# Side-chain swaps in a minibinder against the ATP synthase epsilon chain

The target was the ATP synthase epsilon chain from Hyphomicrobiaceae.

Target sequence: MAEFSFELVSPERVLMSESVEHVVLPGSEGLLGVLSGHSPAVVTLKPGVISVLSGSTVKRKIYVRGGFAEINPETVTVLAEHAVDTEAADKDAISSELSVAEEDLADASDDDARYIAQSAIDALKSL

Starting binder sequence: NEREELREALEKLLKRVKEFMKEHREEMKEVPPEEKKFYRKEFFEILKAMMRFIKLLKERLRQ

This is the structural model for those sequences.
Amino acid sequence: MAEFSFELVSPERVLMSESVEHVVLPGSEGLLGVLSGHSPAVVTLKPGVISVLSGSTVKRKIYVRGGFAEINPETVTVLAEHAVDTEAADKDAISSELSVAEEDLADASDDDARYIAQSAIDALKSL
Amino acid sequence: NEREELREALEKLLKRVKEFMKEHREEMKEVPPEEKKFYRKEFFEILKAMMRFIKLLKERLRQ
């Protein structure tokens, strides 16, 4: 399968910069699968898991919260306000993120905020 | 090093914001009047995310 350049950046560091076959992004309007040649787009992200795939195999999962992605036929760049690489993270990191999401749900003042917080909870529990 | 990589990301993003704003201005010339509110809303949501990320990068680089 053809590859494209995938770069994932958080304010703390560059988490990935490599050639990949397929990524699934948690776009604000839904999951977005990206392969080489995808038409140009810029999307905002909701809390969720970026999945990096090779064939049908998920090679890597990164929890992200906030930010956006720029998609072009040969490149995808994700700028995530907060990112946790689940391969490198220990249980405390995932538990801490879940606690933050649950606090956000309790503090939510409208339906949009509740939806975002619940999306984070659902994503973190899927790990 | 990580600090230099983040500085490069900041520089790229600052340039990208300028281009994104230029692209929006050109796109709006072709958008039907009844659809302009939707396109402006999408543009501002994306721009807000870009500007928030710029703020976070600048804060990190001050440390």

Every structure and outcome here is a computed prediction, and none comes from a binding experiment.

## E5K

The first design put lysine in place of E5, which lay on the binder's first helix against target V14. The modelled interface improved greatly, and this became the baseline. K5 still touched V14, while binder E2 gained a hydrogen bond to the V14 backbone and binder R60 reached target P11. Removing a negative charge may have helped the binder settle against this acidic target.

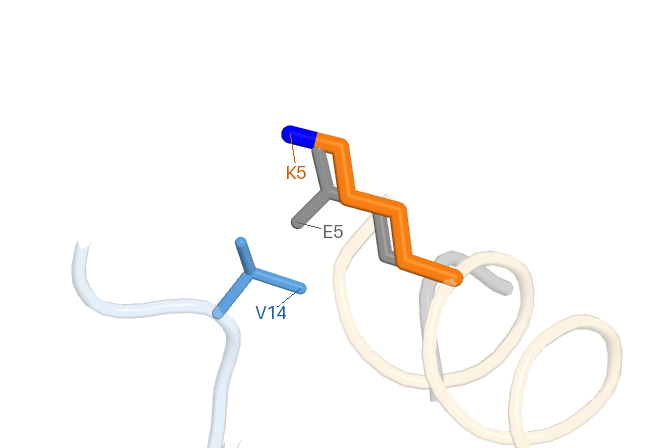
E5K beside target V14, with the old side chain gray, the new one orange and target residues blue. In every panel, a dashed line is a polar contact in that particular model; the description keeps to bonds found in a majority of the models.

## R60E

Binder R60, near the end of the second helix, rested on target P11. Glutamate there was strongly disfavored by the calculation. No reliable pose emerged, perhaps because the new carboxylate would repel nearby target E12.

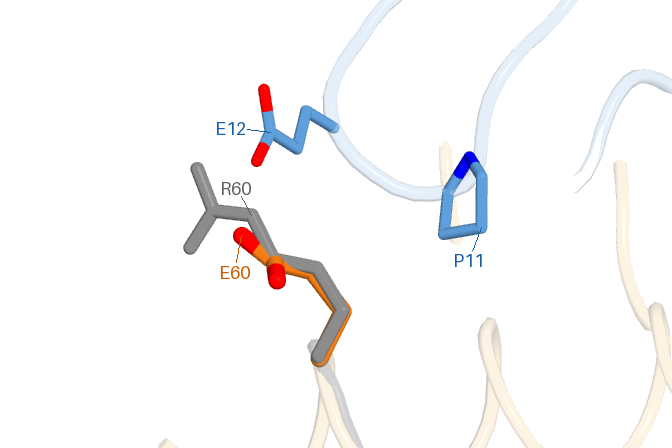
R60E laid onto the earlier pose, with target P11 and E12.

## L13Y

On the first helix, L13 contacted the target's strand residues F68 and L79. With tyrosine, the modelled interface deteriorated sharply. Y13 touched only L79, and the contacts of binder K5 with target V14 and binder F53 with target E81 disappeared. The larger, polar-tipped ring probably fitted this greasy patch poorly.

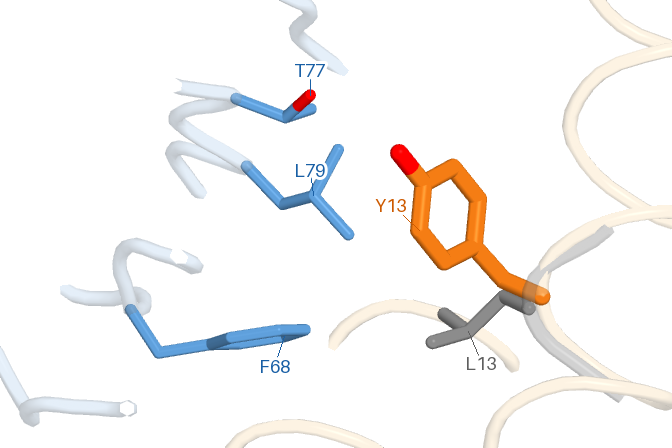
L13Y with target F68, T77 and L79.

## R60H

Next, the binder arginine resting on target P11 became histidine. The calculation favored this swap, which joined E5K in the baseline. H60 met both P11 and E12 of the target, although binder L6 lost touch with P11. A compact ring may sit against this loop better than a long, flexible chain.

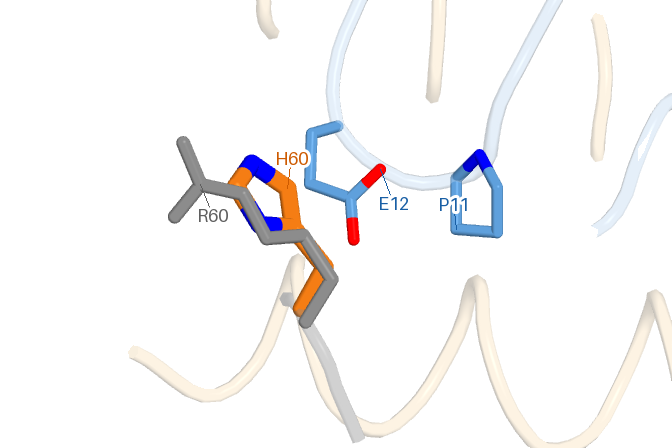
R60H with target P11 and E12.

## E2M

Binder E2 leaned on target R13 and hydrogen-bonded to the backbone of V14. Methionine made the modelled interface much worse, leaving no dependable pose. Its side chain has no oxygen to accept a hydrogen bond, which may explain the loss.

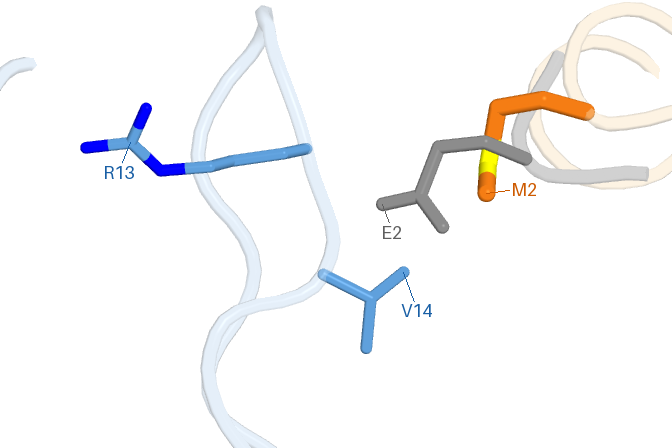
E2M laid onto the earlier pose, with target R13 and V14.

## A49S

A49, on the binder's second helix, sat against target F68. Serine left the modelled interface essentially unchanged, and the baseline kept alanine. S49 held the F68 contact and added a hydrogen bond to the target's G67 backbone. That bond may only have repaid the cost of taking a hydroxyl out of water.

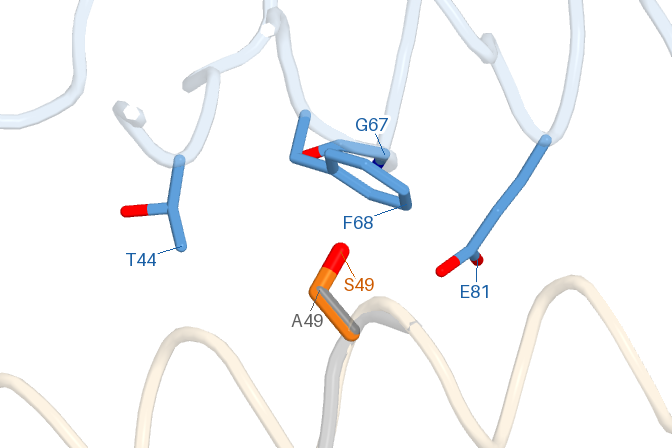
A49S with target T44, G67, F68 and E81.

## F53L

Binder F53 spanned target V9, S10, P11, L79 and A80 from the second helix. The calculation heavily disfavored leucine, and the binder could not be placed with confidence. A smaller side chain presumably could not bridge both stretches of the target as the ring had.

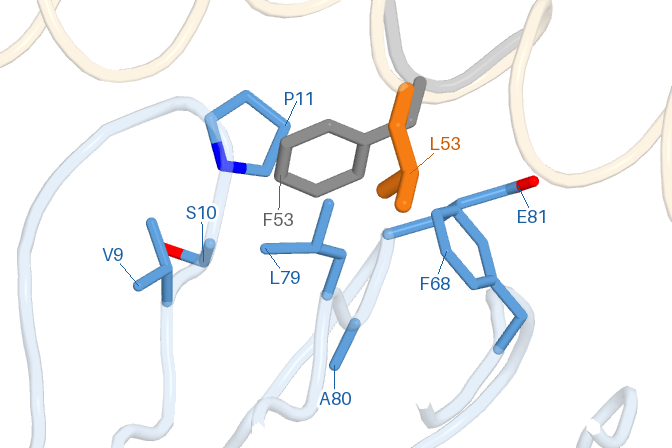
F53L laid onto the earlier pose, with target V9, S10, P11, F68, L79, A80 and E81.

## E2K

This design reversed the charge of binder E2, the partner of target R13 and the V14 backbone. The modelled interface deteriorated severely. No convincing pose remained; lysine cannot accept a hydrogen bond and would probably be unwelcome beside an arginine.

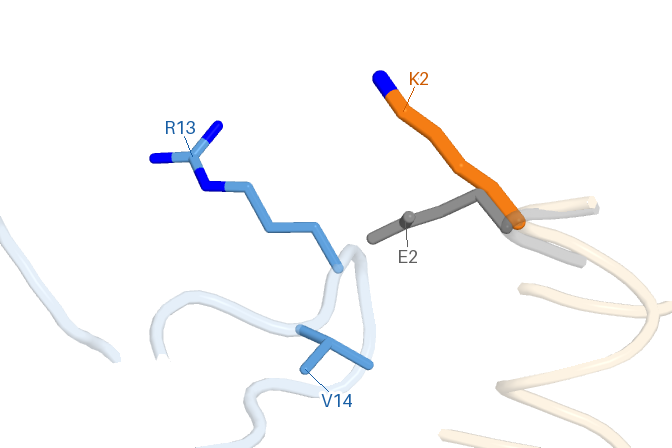
E2K laid onto the earlier pose, with target R13 and V14.

## I46V

Second-helix I46, which touched target V42, was shortened to valine. The calculation was indifferent, so isoleucine stayed. V46 contacted target V42 and T44, suggesting that either branched hydrophobic side chain could serve here.

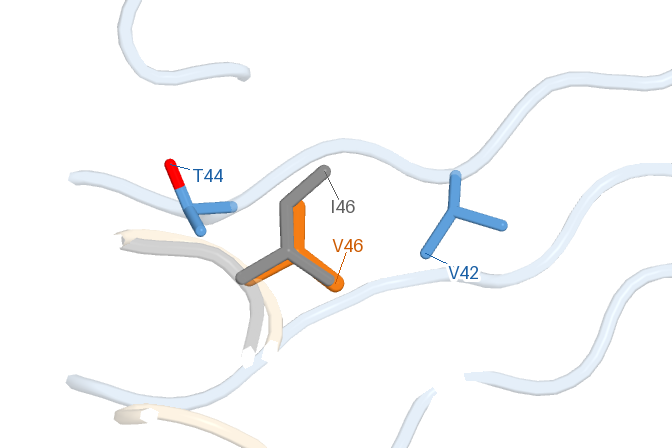
I46V with target V42 and T44.

## M50E

One helical turn along, binder M50 lay on target F68. Glutamate was strongly disfavored, and the prediction offered no trustworthy pose. Pressing a charge against an aromatic face would likely cost hydration with little in return.

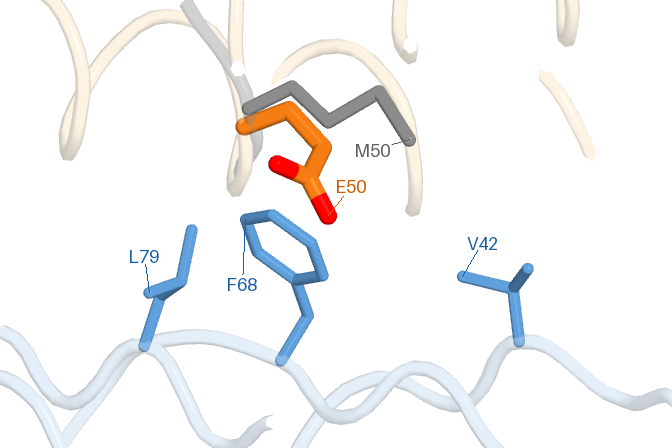
M50E laid onto the earlier pose, with target V42, F68 and L79.

## M50F

The same binder methionine on target F68 was then swapped for phenylalanine. The modelled interface deteriorated markedly. F50 still touched F68, so the contacts alone did not explain the drop. Since both replacements failed, the site may need methionine's flexibility as well as its hydrophobicity.

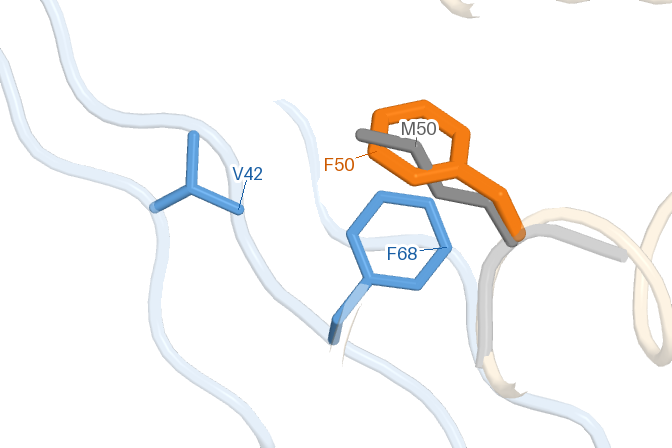
M50F with target V42 and F68.

## L13Y with H60 present

Binder L13 still contacted target F68 and L79 when tyrosine was tried on the baseline carrying H60. The swap was again heavily disfavored. Y13 kept L79 and lost F68 as before, pointing to a local problem of fit.

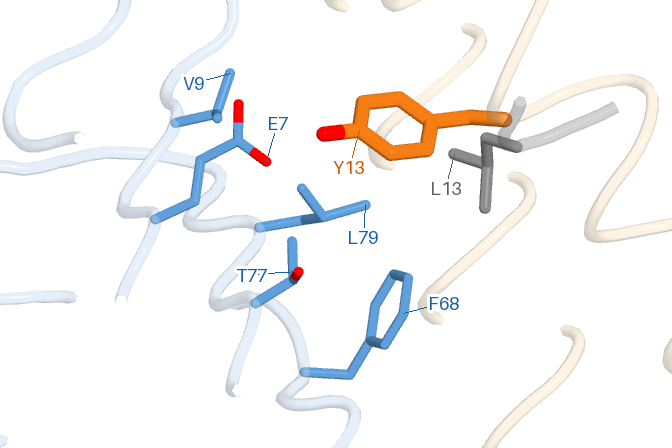
L13Y with target E7, V9, F68, T77 and L79.

## L13A

Alanine then replaced the binder leucine touching target F68 and L79. Here the modelled interface became far poorer. A13 only grazed L79, and a restored contact between binder L6 and target P11 did not compensate. With larger and smaller residues both disfavored, leucine seemed well sized for the space.

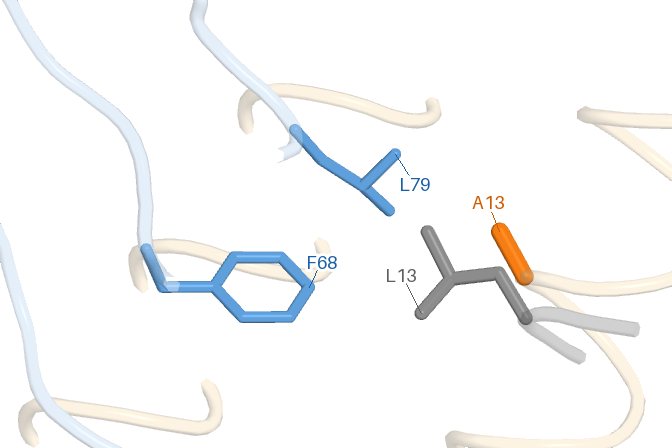
L13A with target F68 and L79.

## L57E

L57, late in the binder's second helix, lay against target P11. The calculation came out strongly against glutamate and yielded no credible pose. The swap probably traded a nonpolar contact with the proline for an unfavorable charge near target E12.

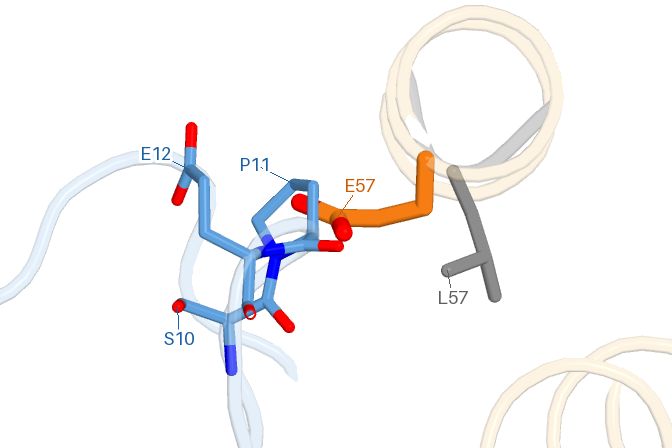
L57E laid onto the earlier pose, with target S10, P11 and E12.

## A9V

Binder A9, on the first helix, had no consistent contact with the target. With valine the modelled interface improved, and the swap entered the baseline alongside E5K and R60H. The new side chain reached the target's own V9, its two extra methyl groups apparently filling space that alanine had left open.

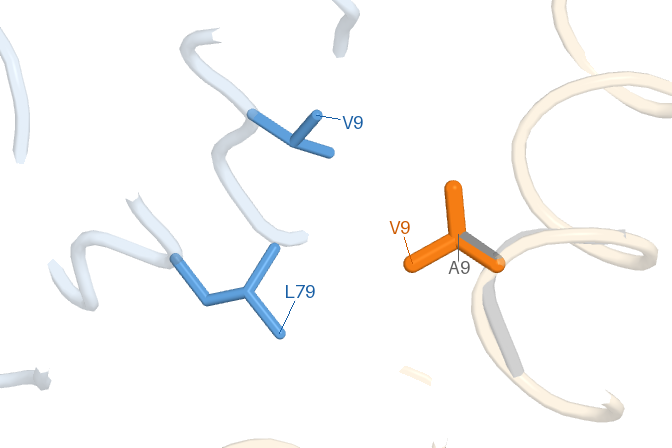
Binder A9V with target V9 and L79.

## F53L with V9 present

On this baseline, binder F53 still covered target V9, S10, P11, L79 and A80, and was again swapped for leucine. The design was disfavored, though less severely than before. This time a pose survived: L53 touched target P11, L79 and E81, and binder I46 reached target T44. Losing V9, S10 and A80 suggested that leucine lacked the ring's breadth.

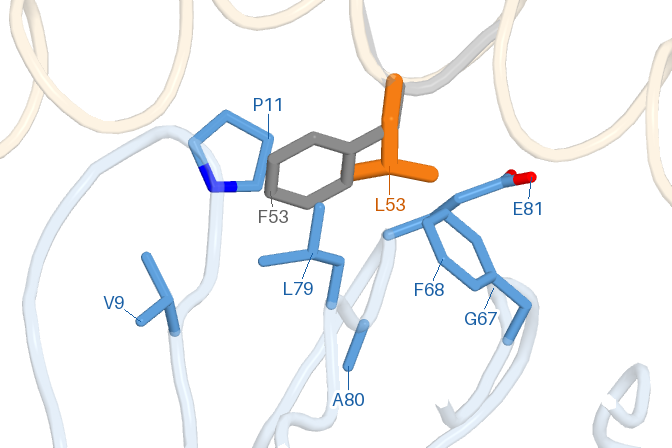
F53L with target V9, P11, G67, F68, L79, A80 and E81.

## E27L

Binder E27, far along the first helix, made no lasting target contact. Leucine made no appreciable difference to the calculation and was not retained. It found no partner either, as expected of a position away from the interface.

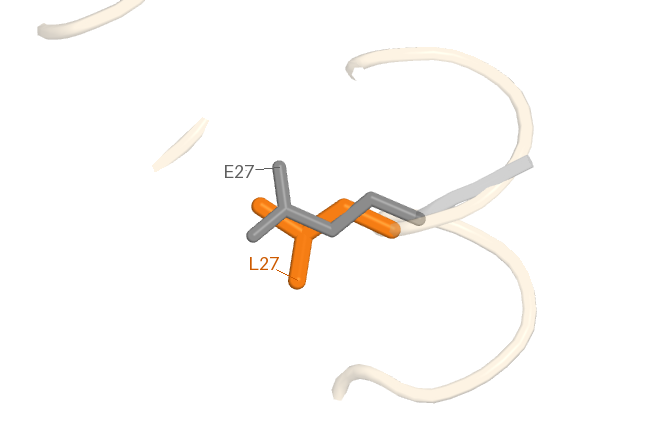
E27L, with no target residue close enough to draw.

## H60F

Binder H60, against target P11 and E12, became phenylalanine. The modelled interface held level, and the baseline kept histidine. F60 made the same contacts, suggesting that a flat ring mattered more here than histidine's polar nitrogens.

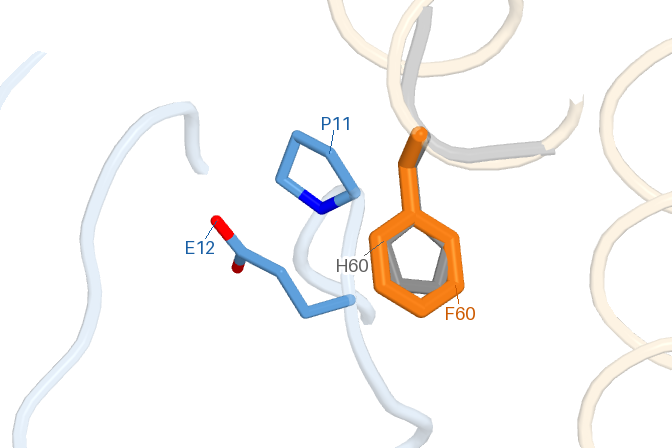
H60F with target P11 and E12.

## E2Q

Glutamine replaced binder E2, which still touched target R13 and hydrogen-bonded to the V14 backbone. The calculation neither favored nor disfavored it, so glutamate remained. Q2 preserved both interactions. Set beside methionine and lysine, this implied that the position needed a good hydrogen-bond acceptor more than a negative charge.

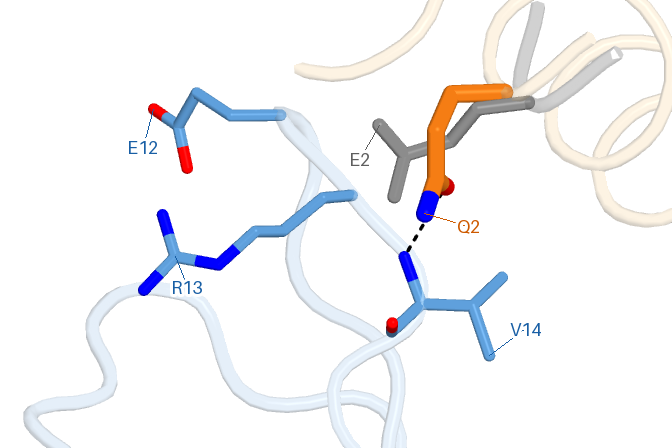
E2Q with target E12, R13 and V14.

## The resulting design and what the target wants

The best design carried E5K, A9V and R60H. Its modelled interface was far better than the starting one and was predicted with confidence.

Final binder sequence: NEREKLREVLEKLLKRVKEFMKEHREEMKEVPPEEKKFYRKEFFEILKAMMRFIKLLKEHLRQ

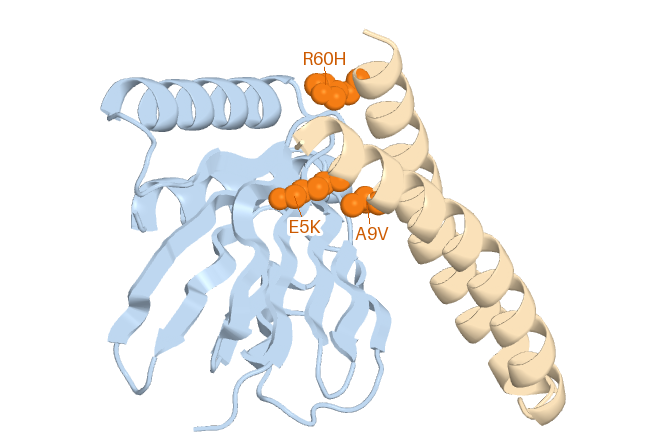
The final complex, with the target pale blue, the binder pale orange and the side chains changed from the start as orange spheres.

The predictions favored a closely fitted hydrophobic core: binder F53 across target V9, S10, P11, L79 and A80, leucine at 13 on target L79, methionine at 50 on target F68, and valine at 9 on target V9. Binder position 46 accepted isoleucine or valine, and 49 alanine or serine.

Along the target's P11 to V14 stretch, they favored binder leucine at 57, a histidine or phenylalanine ring at 60, and glutamate or glutamine at 2 to bond with the target backbone. Lysine was preferred to glutamate at 5, although it had no steady contact in the final model. Salt bridges from binder R16 to target E70 and binder R52 to target E81 appeared in both the starting and final models, but no swap tested them.

The calculations argued against glutamate at binder positions 50, 57 and 60, methionine or lysine at 2, smaller residues at 13 or 53, and aromatic rings at 13 or 50.